The target was a HesB/YadR/YfhF family protein from Sporolactobacillaceae.

Target sequence: MFTVTKRAARFYKKEMELENGEAIRLFVRYGGKAGKNGFSVGVERSGKLDRHCDQTIIDGITFFADPDDRWFLDTVTLDADENLEDVVLTYAND

Starting nanobody, numbered sequentially along the chain: EVQLVESGGGLVQPGGSLRLSCAASGRISGDYLTGWFRQAPGKGRELVASISSDGSYIYYPDSVEGRFTISRDNAKRMVYLQMNSLRAEDTAVYYCAALIIDDGRVRFTYWGQGTQVTVSS

This is the structural model for those sequences.
């Protein structure tokens, strides 16, 4: 499953003005110069998907994704810097 | 709705070759990629090749680059994966998939049923 750090959750709570119990969808983007081989991570405020989604709760926020995106999202760690000013993405080879 | 059907899997010795085929039941309109994915037991699906609908953009991960070649024949609605210099770690079920691109995101993925490739002495 994808990985989200506590700092990333704190970052998105601040940036999107989220409260505990709210949710963020992760998804696969394509066509930009950023990311890996044209693919990157998209993030959006959203309600929960069906119970068959991948999900984790970090710092009171639900992060979820479509299982069809595991091929990419499972390689991703979503983090933030210590000042909570920017998102930090890292990609595993495996 | 489009259906994808893989063929060409089988048992092969290390260093051998196989050619996988992916047949599409109909034309896919708009922006999309066709990809070959593989899944070993207990592992996630891994992208091992992709090709744009007009063939202008092709991608391989380092694990297969130089050994695998993706190609397409749009008149026949076929996408192929030529696999050379096969190794035991290439053993997996191989899936053809069409990744539909809309508004800069992968909106839908159509998966084939998979074809088994086994590389064993």
């Amino acid at each position: 499953m994808f990985t989200v750090t506590k700092r990333a959750a704190r970052f998105y709570k601040k940036e999107m003005e989220l409260e505990n119990g709210e949710a963020i969808r992760l998804f696969v983007r394509y066509g930009g110069k950023a990311g890996k081989n044209g693919f990157s991570v998209g993030v959006e405020r959203s309600g929960k998907l069906d119970r068959h989604c991948d999900q984790t709760i970090i710092d009171g926020i639900t992060f979820f994704a479509d299982p069809d995106d595991r091929w990419f999202l499972d390689t991703v760690t979503l983090d933030a810097d210590e000042n909570l000013e920017d998102v930090v993405l890292t990609y595993a080879n495996d | 709705e489009v259906q994808l059907v893989e063929s060409g899997g089988g048992l092969v010795q290390p260093g051998g070759s196989l050619r996988l085929s992916c047949a599409a039941s109909g034309r896919i309109s708009g922006d999309y990629l066709t990809g070959w994915f593989r899944q070993a037991p207990g592992k996630g699906r891994e992208l091992v090749a992709s090709i744009s609908s007009d063939g202008s953009y092709i991608y391989y991960p380092d694990s297969v680059e130089g050994r695998f070649t993706i190609s397409r024949d749009n008149a026949k609605r076929m996408v192929y994966l030529q696999m050379n210099s096969l190794r035991a770690e290439d053993t997996a079920v191989y899936y053809c998939a069409a990744l539909i691109i809309d508004d800069g995101r992968v909106r839908f993925t159509y998966w084939g049923q998979g074809t088994q490739v086994t590389v064993s002495s």

All structures and outcomes here reflect how a prediction model saw the interface, and none was measured in a laboratory.

The first step, Ile101→Arg in the binder's CDR3, came out far behind the starting design in the prediction. Ile101 had rested against the target's Tyr30, and with arginine there the nanobody could no longer be placed reliably. A long, charged side chain was probably a poor substitute for a compact hydrophobic one beside that ring. The starting design remained the baseline.

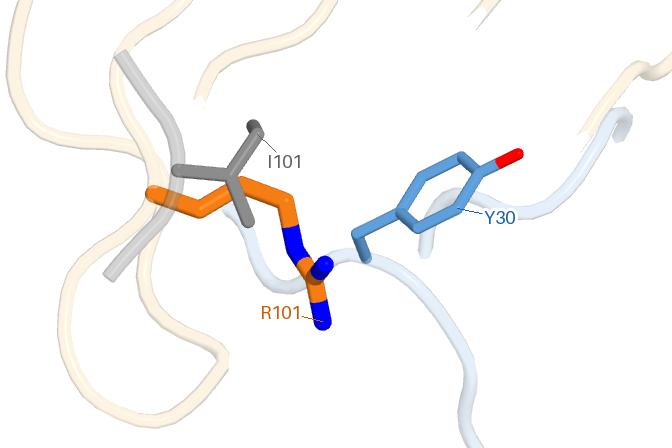
Ile101→Arg beside target Tyr30, with the old side chain in gray, the new one in orange and the target's residues in blue. Throughout, dashed lines are the polar contacts of just the one model drawn; the text goes by what most predictions agree on, which may be fewer bonds.

Gly104→Asp, also in CDR3, was predicted to strengthen binding and became part of the baseline. Both residues hydrogen-bonded to target Tyr30 backbone to backbone, an interaction that needs no particular side chain. Elsewhere, the binder's framework residue Trp111 gained contact with target Trp71. That may have helped, but the contacts at position 104 itself did not explain the gain.

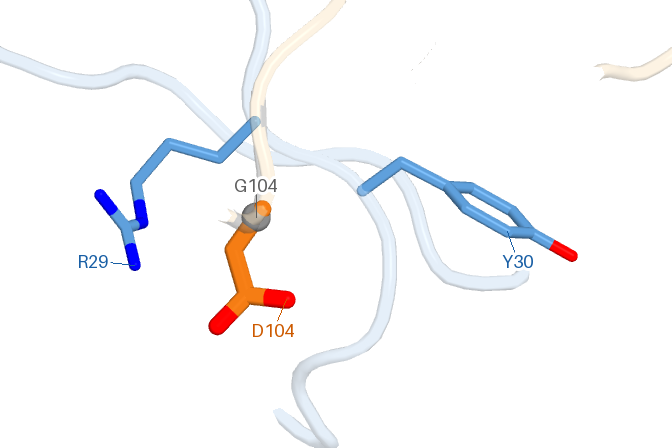
Gly104→Asp, shown with target Arg29 and Tyr30.

The combination of Leu33→Ile, Tyr59→Leu, Ile101→Ser and Thr109→Asp underperformed badly in silico and was dropped. In the baseline, Leu33 of CDR1 lay against target Tyr30 and Phe39, Tyr59 of CDR2 hydrogen-bonded to target Asn37, Ile101 met Tyr30, and Thr109 of CDR3 grazed target Asp68. The variant gave no dependable binding arrangement, so the damage could not be traced to any single swap.

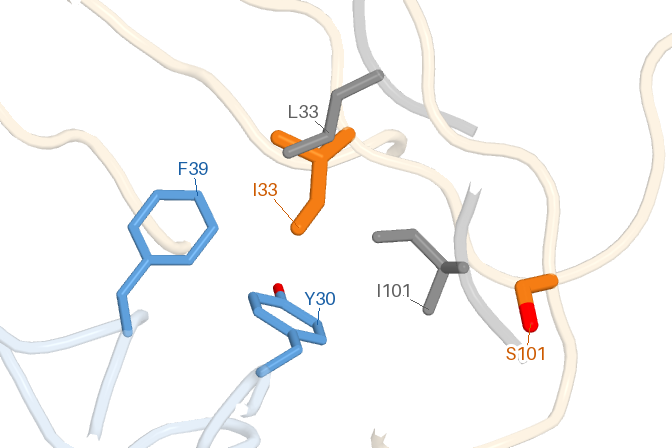
Leu33→Ile and Ile101→Ser near target Tyr30 and Phe39.

With Leu99→Gln in CDR3, predicted affinity decreased sharply. The leucine had nestled against the target's Phe39 and Trp71, whereas the glutamine variant found no convincing position on the target. An amide pays a price for leaving water, and these largely nonpolar rings probably offered little in return. Leucine was kept.

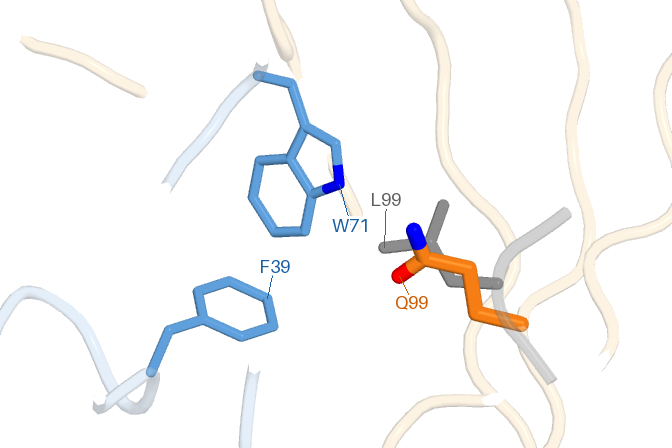
Leu99→Gln alongside the target's Phe39 and Trp71.

The CDR3 swap Arg105→Ile was predicted to weaken binding and was not retained. Arginine had both leaned on target Phe27 and formed a salt bridge with target Glu44. Isoleucine preserved the contact with the ring but could not pair with the acid, and the binder's Trp111 also lost a hydrogen bond to target Asp68. These missing polar interactions plausibly accounted for the decline.

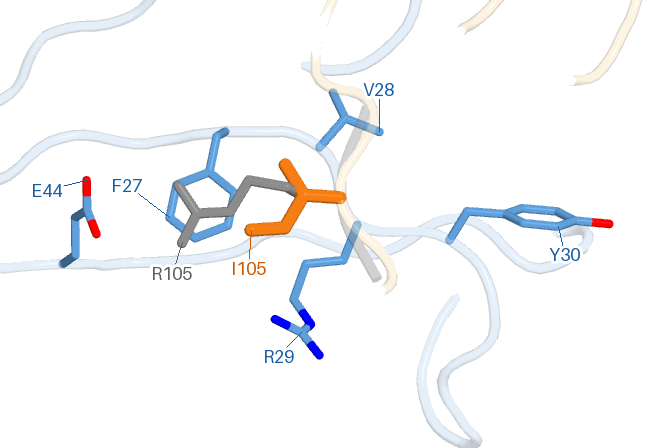
Arg105→Ile with target Phe27, Val28, Arg29, Tyr30 and Glu44.

A design carrying Leu33→Phe was predicted to bind much more weakly than the baseline. Leucine had touched both Tyr30 and Phe39 of the target, but phenylalanine met only Tyr30. The hydrogen bonds from binder Tyr59 to target Asn37 and from binder Trp111 to target Asp68 disappeared as well. The larger ring may have shifted the whole nanobody, suggesting that shape mattered here as well as hydrophobicity. Leu33 stayed.

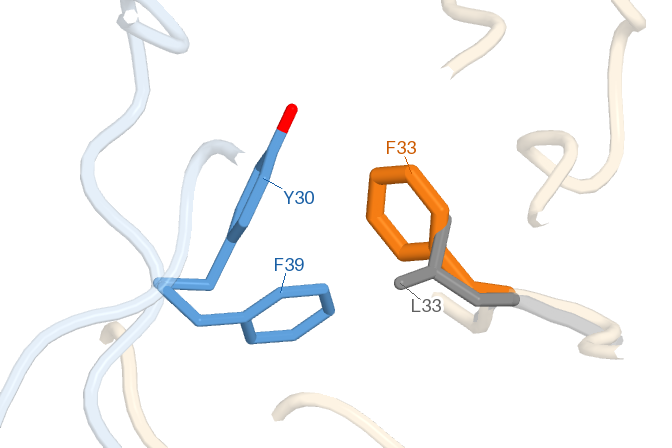
Leu33→Phe next to target Tyr30 and Phe39.

Thr109→Tyr outperformed the baseline in silico. Where threonine had only brushed target Asp68, tyrosine lay against the target's Asp68 and Trp71 and hydrogen-bonded to its Asp69 and Trp71. A ring tipped with a hydroxyl seemed well suited to this helical patch, which mixes acidic and aromatic groups. Although the binder's Trp111 gave up its contact with Trp71, the design with Asp104 and Tyr109 became the baseline.

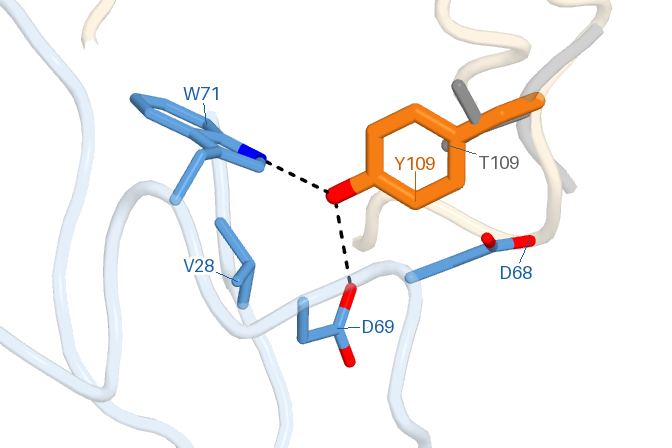
Thr109→Tyr among target Val28, Asp68, Asp69 and Trp71.

The next step joined Leu33→Val, Tyr59→Asp, Val106→Phe and Tyr109→Asp, and it fell far behind in the prediction. No trustworthy complex emerged. The set removed the tyrosine from the helical patch and put a carboxylate where it might repel target Asp68 and Asp69. It also enlarged the binder's Val106, which had met target Val28 through both close contact and a backbone hydrogen bond. Any of the swaps could have contributed, and none was kept.

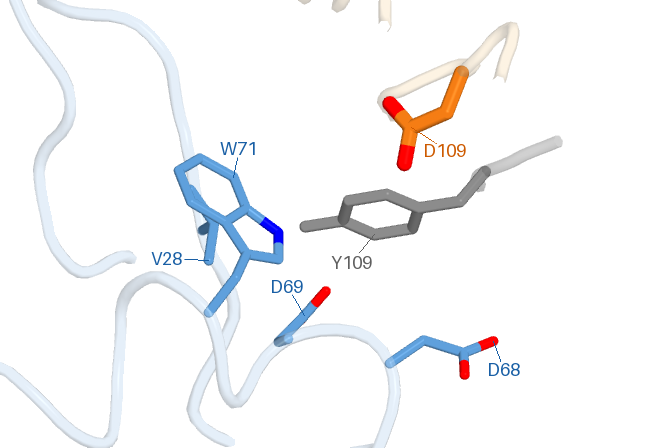
Tyr109→Asp with target Val28, Asp68, Asp69 and Trp71.

Made together, Tyr59→Ile, Ile101→Leu, Arg105→Phe and Tyr109→Asp were predicted to weaken binding greatly, leaving the baseline as it was. The nanobody's placement was again too uncertain for contacts to be read. Phenylalanine could not reproduce the salt bridge to target Glu44, and aspartate again replaced a tyrosine facing the target's acidic helix. Its presence in both this set and the previous one cast suspicion on Tyr109→Asp without isolating its effect.

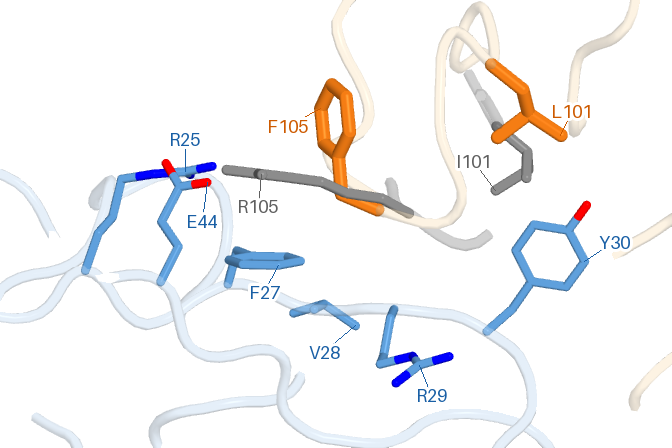
Arg105→Phe and Ile101→Leu, with target residues including Phe27, Tyr30 and Glu44.

Predicted affinity decreased with Arg105→Leu alone, so arginine remained. Like isoleucine, leucine held on to target Phe27 and gave up the salt bridge to target Glu44. It also removed a positive charge that had sat close to the target's Arg25. In this setting, the attraction to Glu44 apparently outweighed that repulsion.

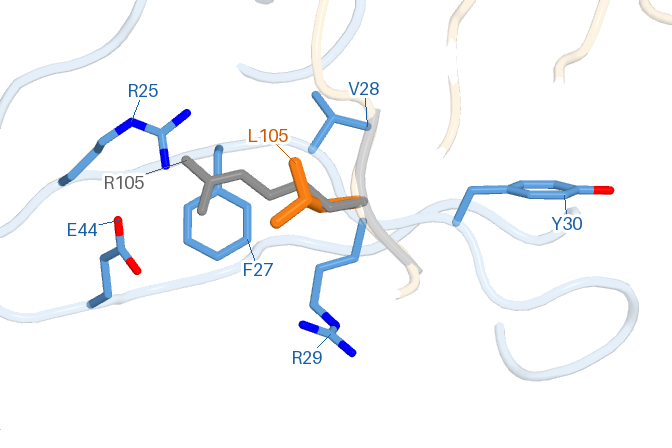
Arg105→Leu amid target residues including Arg25, Phe27 and Glu44.

The reversal Asp104→Gly came out about level in the prediction, and the baseline kept aspartate. The main-chain hydrogen bond to target Tyr30 was present either way. Aspartate's earlier advantage therefore seemed to depend on the rest of the interface, since it was no longer evident with Tyr109 in the binder.

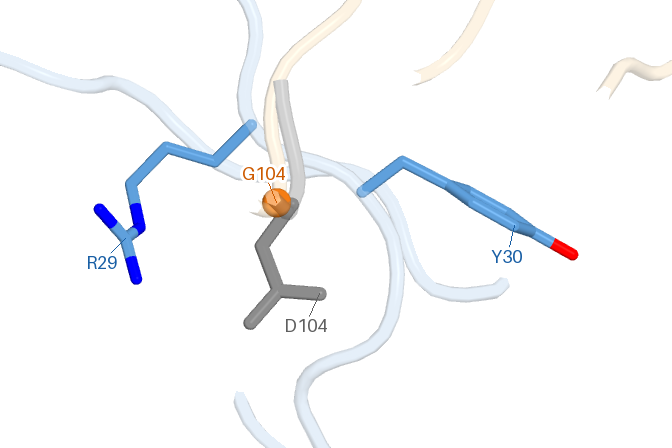
Asp104→Gly beside the target's Arg29 and Tyr30.

Leu99→Phe underperformed by a wide margin in silico and was discarded. Either side chain touched target Phe39. Elsewhere, binder Tyr57 gained contact with target Tyr30 and binder Asp104 formed a salt bridge with target Arg29, while binder Trp111 lost its hydrogen bond to target Asp68. The added bulk may have reseated the nanobody less favorably. Taken with the glutamine result, this suggested that position 99 was sensitive to both size and polarity.

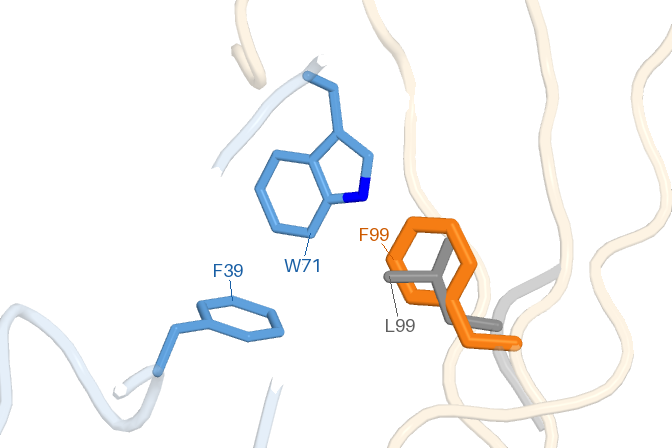
Leu99→Phe, shown with target Phe39 and Trp71.

In CDR2, Tyr59→Glu left predicted affinity essentially unchanged and was not adopted. Glutamate maintained the tyrosine's contact with target Asn37 and added a hydrogen bond to that residue's backbone. A bond to a loop may do little more than replace one to water, which could explain why it brought no clear benefit.

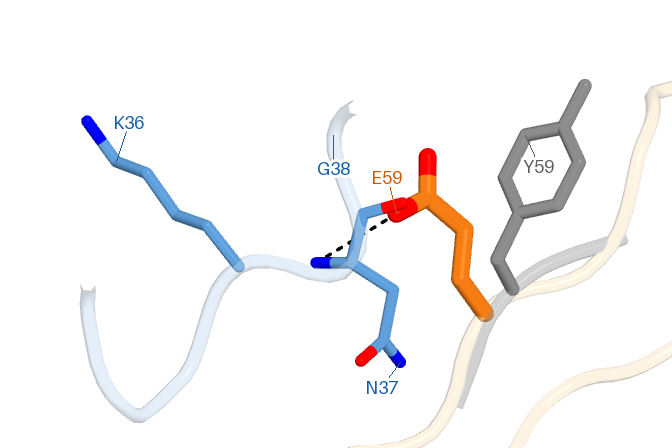
Tyr59→Glu near target Lys36, Asn37 and Gly38.

With Tyr109→Trp, the nanobody was predicted to bind far more weakly. Tryptophan lay against target Asp68 and Asp69, but it lacked the tyrosine's hydrogen bonds and its contact with target Trp71. The binder's Leu99 now reached Trp71, while its Trp111 no longer bonded to Asp68. Aromatic character alone was apparently insufficient, with tyrosine's hydroxyl and smaller ring the likely advantages. Tyr109 was retained.

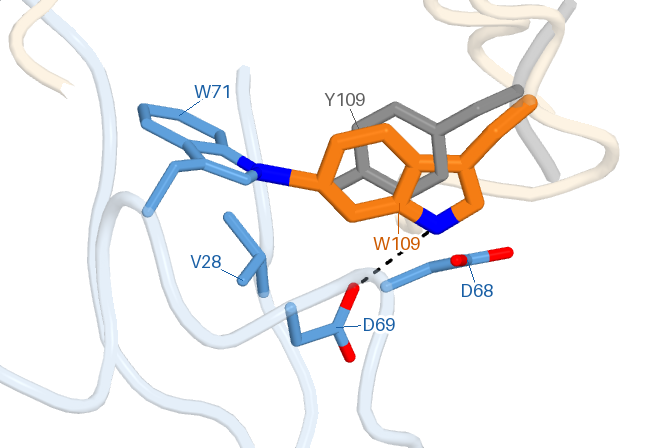
Tyr109→Trp alongside target Val28, Asp68, Asp69 and Trp71.

A step combining Tyr57→Glu, Tyr59→Val, Asp104→Gly and Arg105→Leu came out ahead in the prediction, and the whole set entered the baseline. In CDR2, Glu57 hydrogen-bonded to target Tyr30, whereas Tyr57 had lacked a consistent partner, and Val59 kept the contact with target Asn37. Gly104 preserved the backbone bond to Tyr30. Leu105 spread across the target's Phe27, Arg29, Gly42 and Glu44, and the salt bridge to Glu44 passed to the binder's Arg107. Binder Leu47 gained contact with target Phe39 as Leu99 lost it, and Tyr109 settled against target Asp69.

The handover of the salt bridge may explain why Leu105, unfavorable alone, was acceptable here: Glu44 still had a partner, while the charge near target Arg25 was gone. Because the swaps arrived together, none could be credited individually.

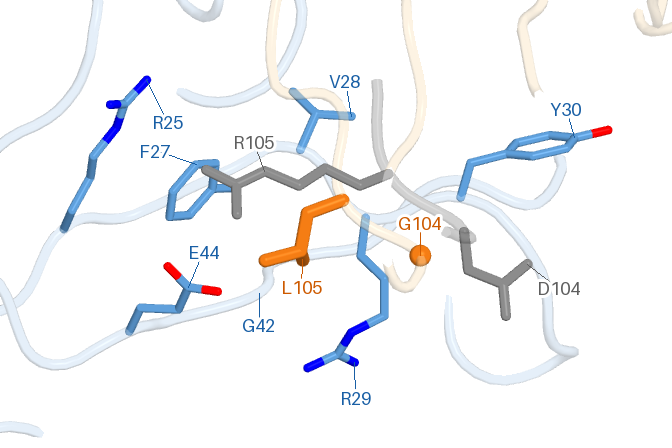
Arg105→Leu and Asp104→Gly, with target residues including Phe27, Arg29, Tyr30, Gly42 and Glu44.

Gly104→Tyr decreased predicted affinity relative to this baseline, and glycine stayed. Tyrosine kept the backbone bond to target Tyr30 and added contact with target Gly31. However, binder Leu105 drew away from target Arg29 and Gly42, and binder Leu99 replaced Leu47 against target Phe39. A bulky ring here may have disturbed the fit of the neighboring leucine.

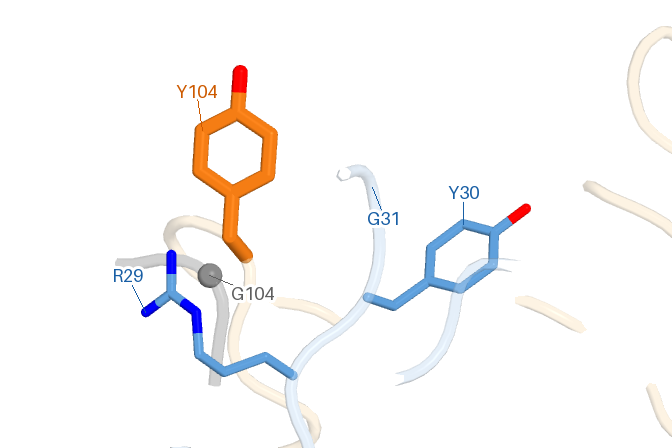
Gly104→Tyr next to target Arg29, Tyr30 and Gly31.

Arg107→Asp in CDR3 was predicted to weaken binding and was not carried forward. Arginine had rested on target Phe27 and paired with target Glu44, whereas the shorter, negative aspartate made no lasting contact. Binder Leu105 also lost touch with the target's Arg29, Gly42 and Glu44, although binder Leu99 regained target Phe39. As with the single swaps at position 105, the result pointed to the value of a positive partner for Glu44.

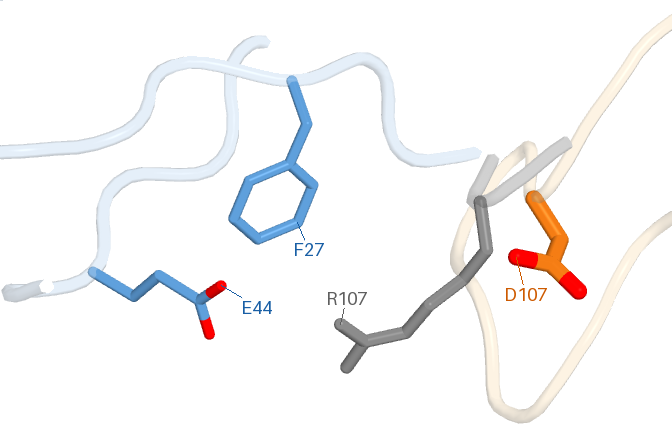
Arg107→Asp with the target's Phe27 and Glu44.

The best design overall differed from the start by Tyr57→Glu, Tyr59→Val, Arg105→Leu and Thr109→Tyr. It came out far ahead of the starting nanobody in the prediction, and its interface was modelled with confidence.

Final sequence: EVQLVESGGGLVQPGGSLRLSCAASGRISGDYLTGWFRQAPGKGRELVASISSDGSEIVYPDSVEGRFTISRDNAKRMVYLQMNSLRAEDTAVYYCAALIIDDGLVRFYYWGQGTQVTVSS

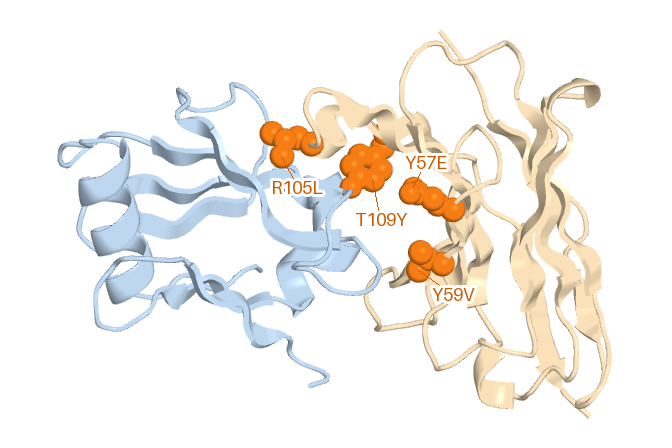
The whole final complex, with the target in pale blue, the binder in pale orange and the side chains that differ from the start as orange spheres.

Against this target, the predictions favored a CDR3 that paired its backbone with the target's strand, through Gly104 to Tyr30 and Val106 to Val28. Beside that strand, they favored an arginine within reach of target Glu44, supplied from position 105 or, with leucine there, from 107. At the target's helical patch of Asp68, Asp69 and Trp71, they preferred Tyr109, supported by the framework's Phe37, Leu47 and Trp111. Around target Tyr30 and Phe39, the medium-sized aliphatic residues Leu33, Leu99 and Ile101 fared best, with Glu57 offering Tyr30 a hydrogen bond. Binder position 59 was more permissive, accepting tyrosine, glutamate or, in combination, valine, and position 104 took glycine or aspartate.

The predictions disfavored phenylalanine at binder positions 33 and 99, glutamine at 99, arginine at 101, tyrosine at 104 and tryptophan at 109, as well as swaps that left target Glu44 without a positive partner. Loss of the hydrogen bond between binder Trp111 and target Asp68 repeatedly accompanied weaker predicted binding, making it a contact worth preserving even when the swap lay elsewhere.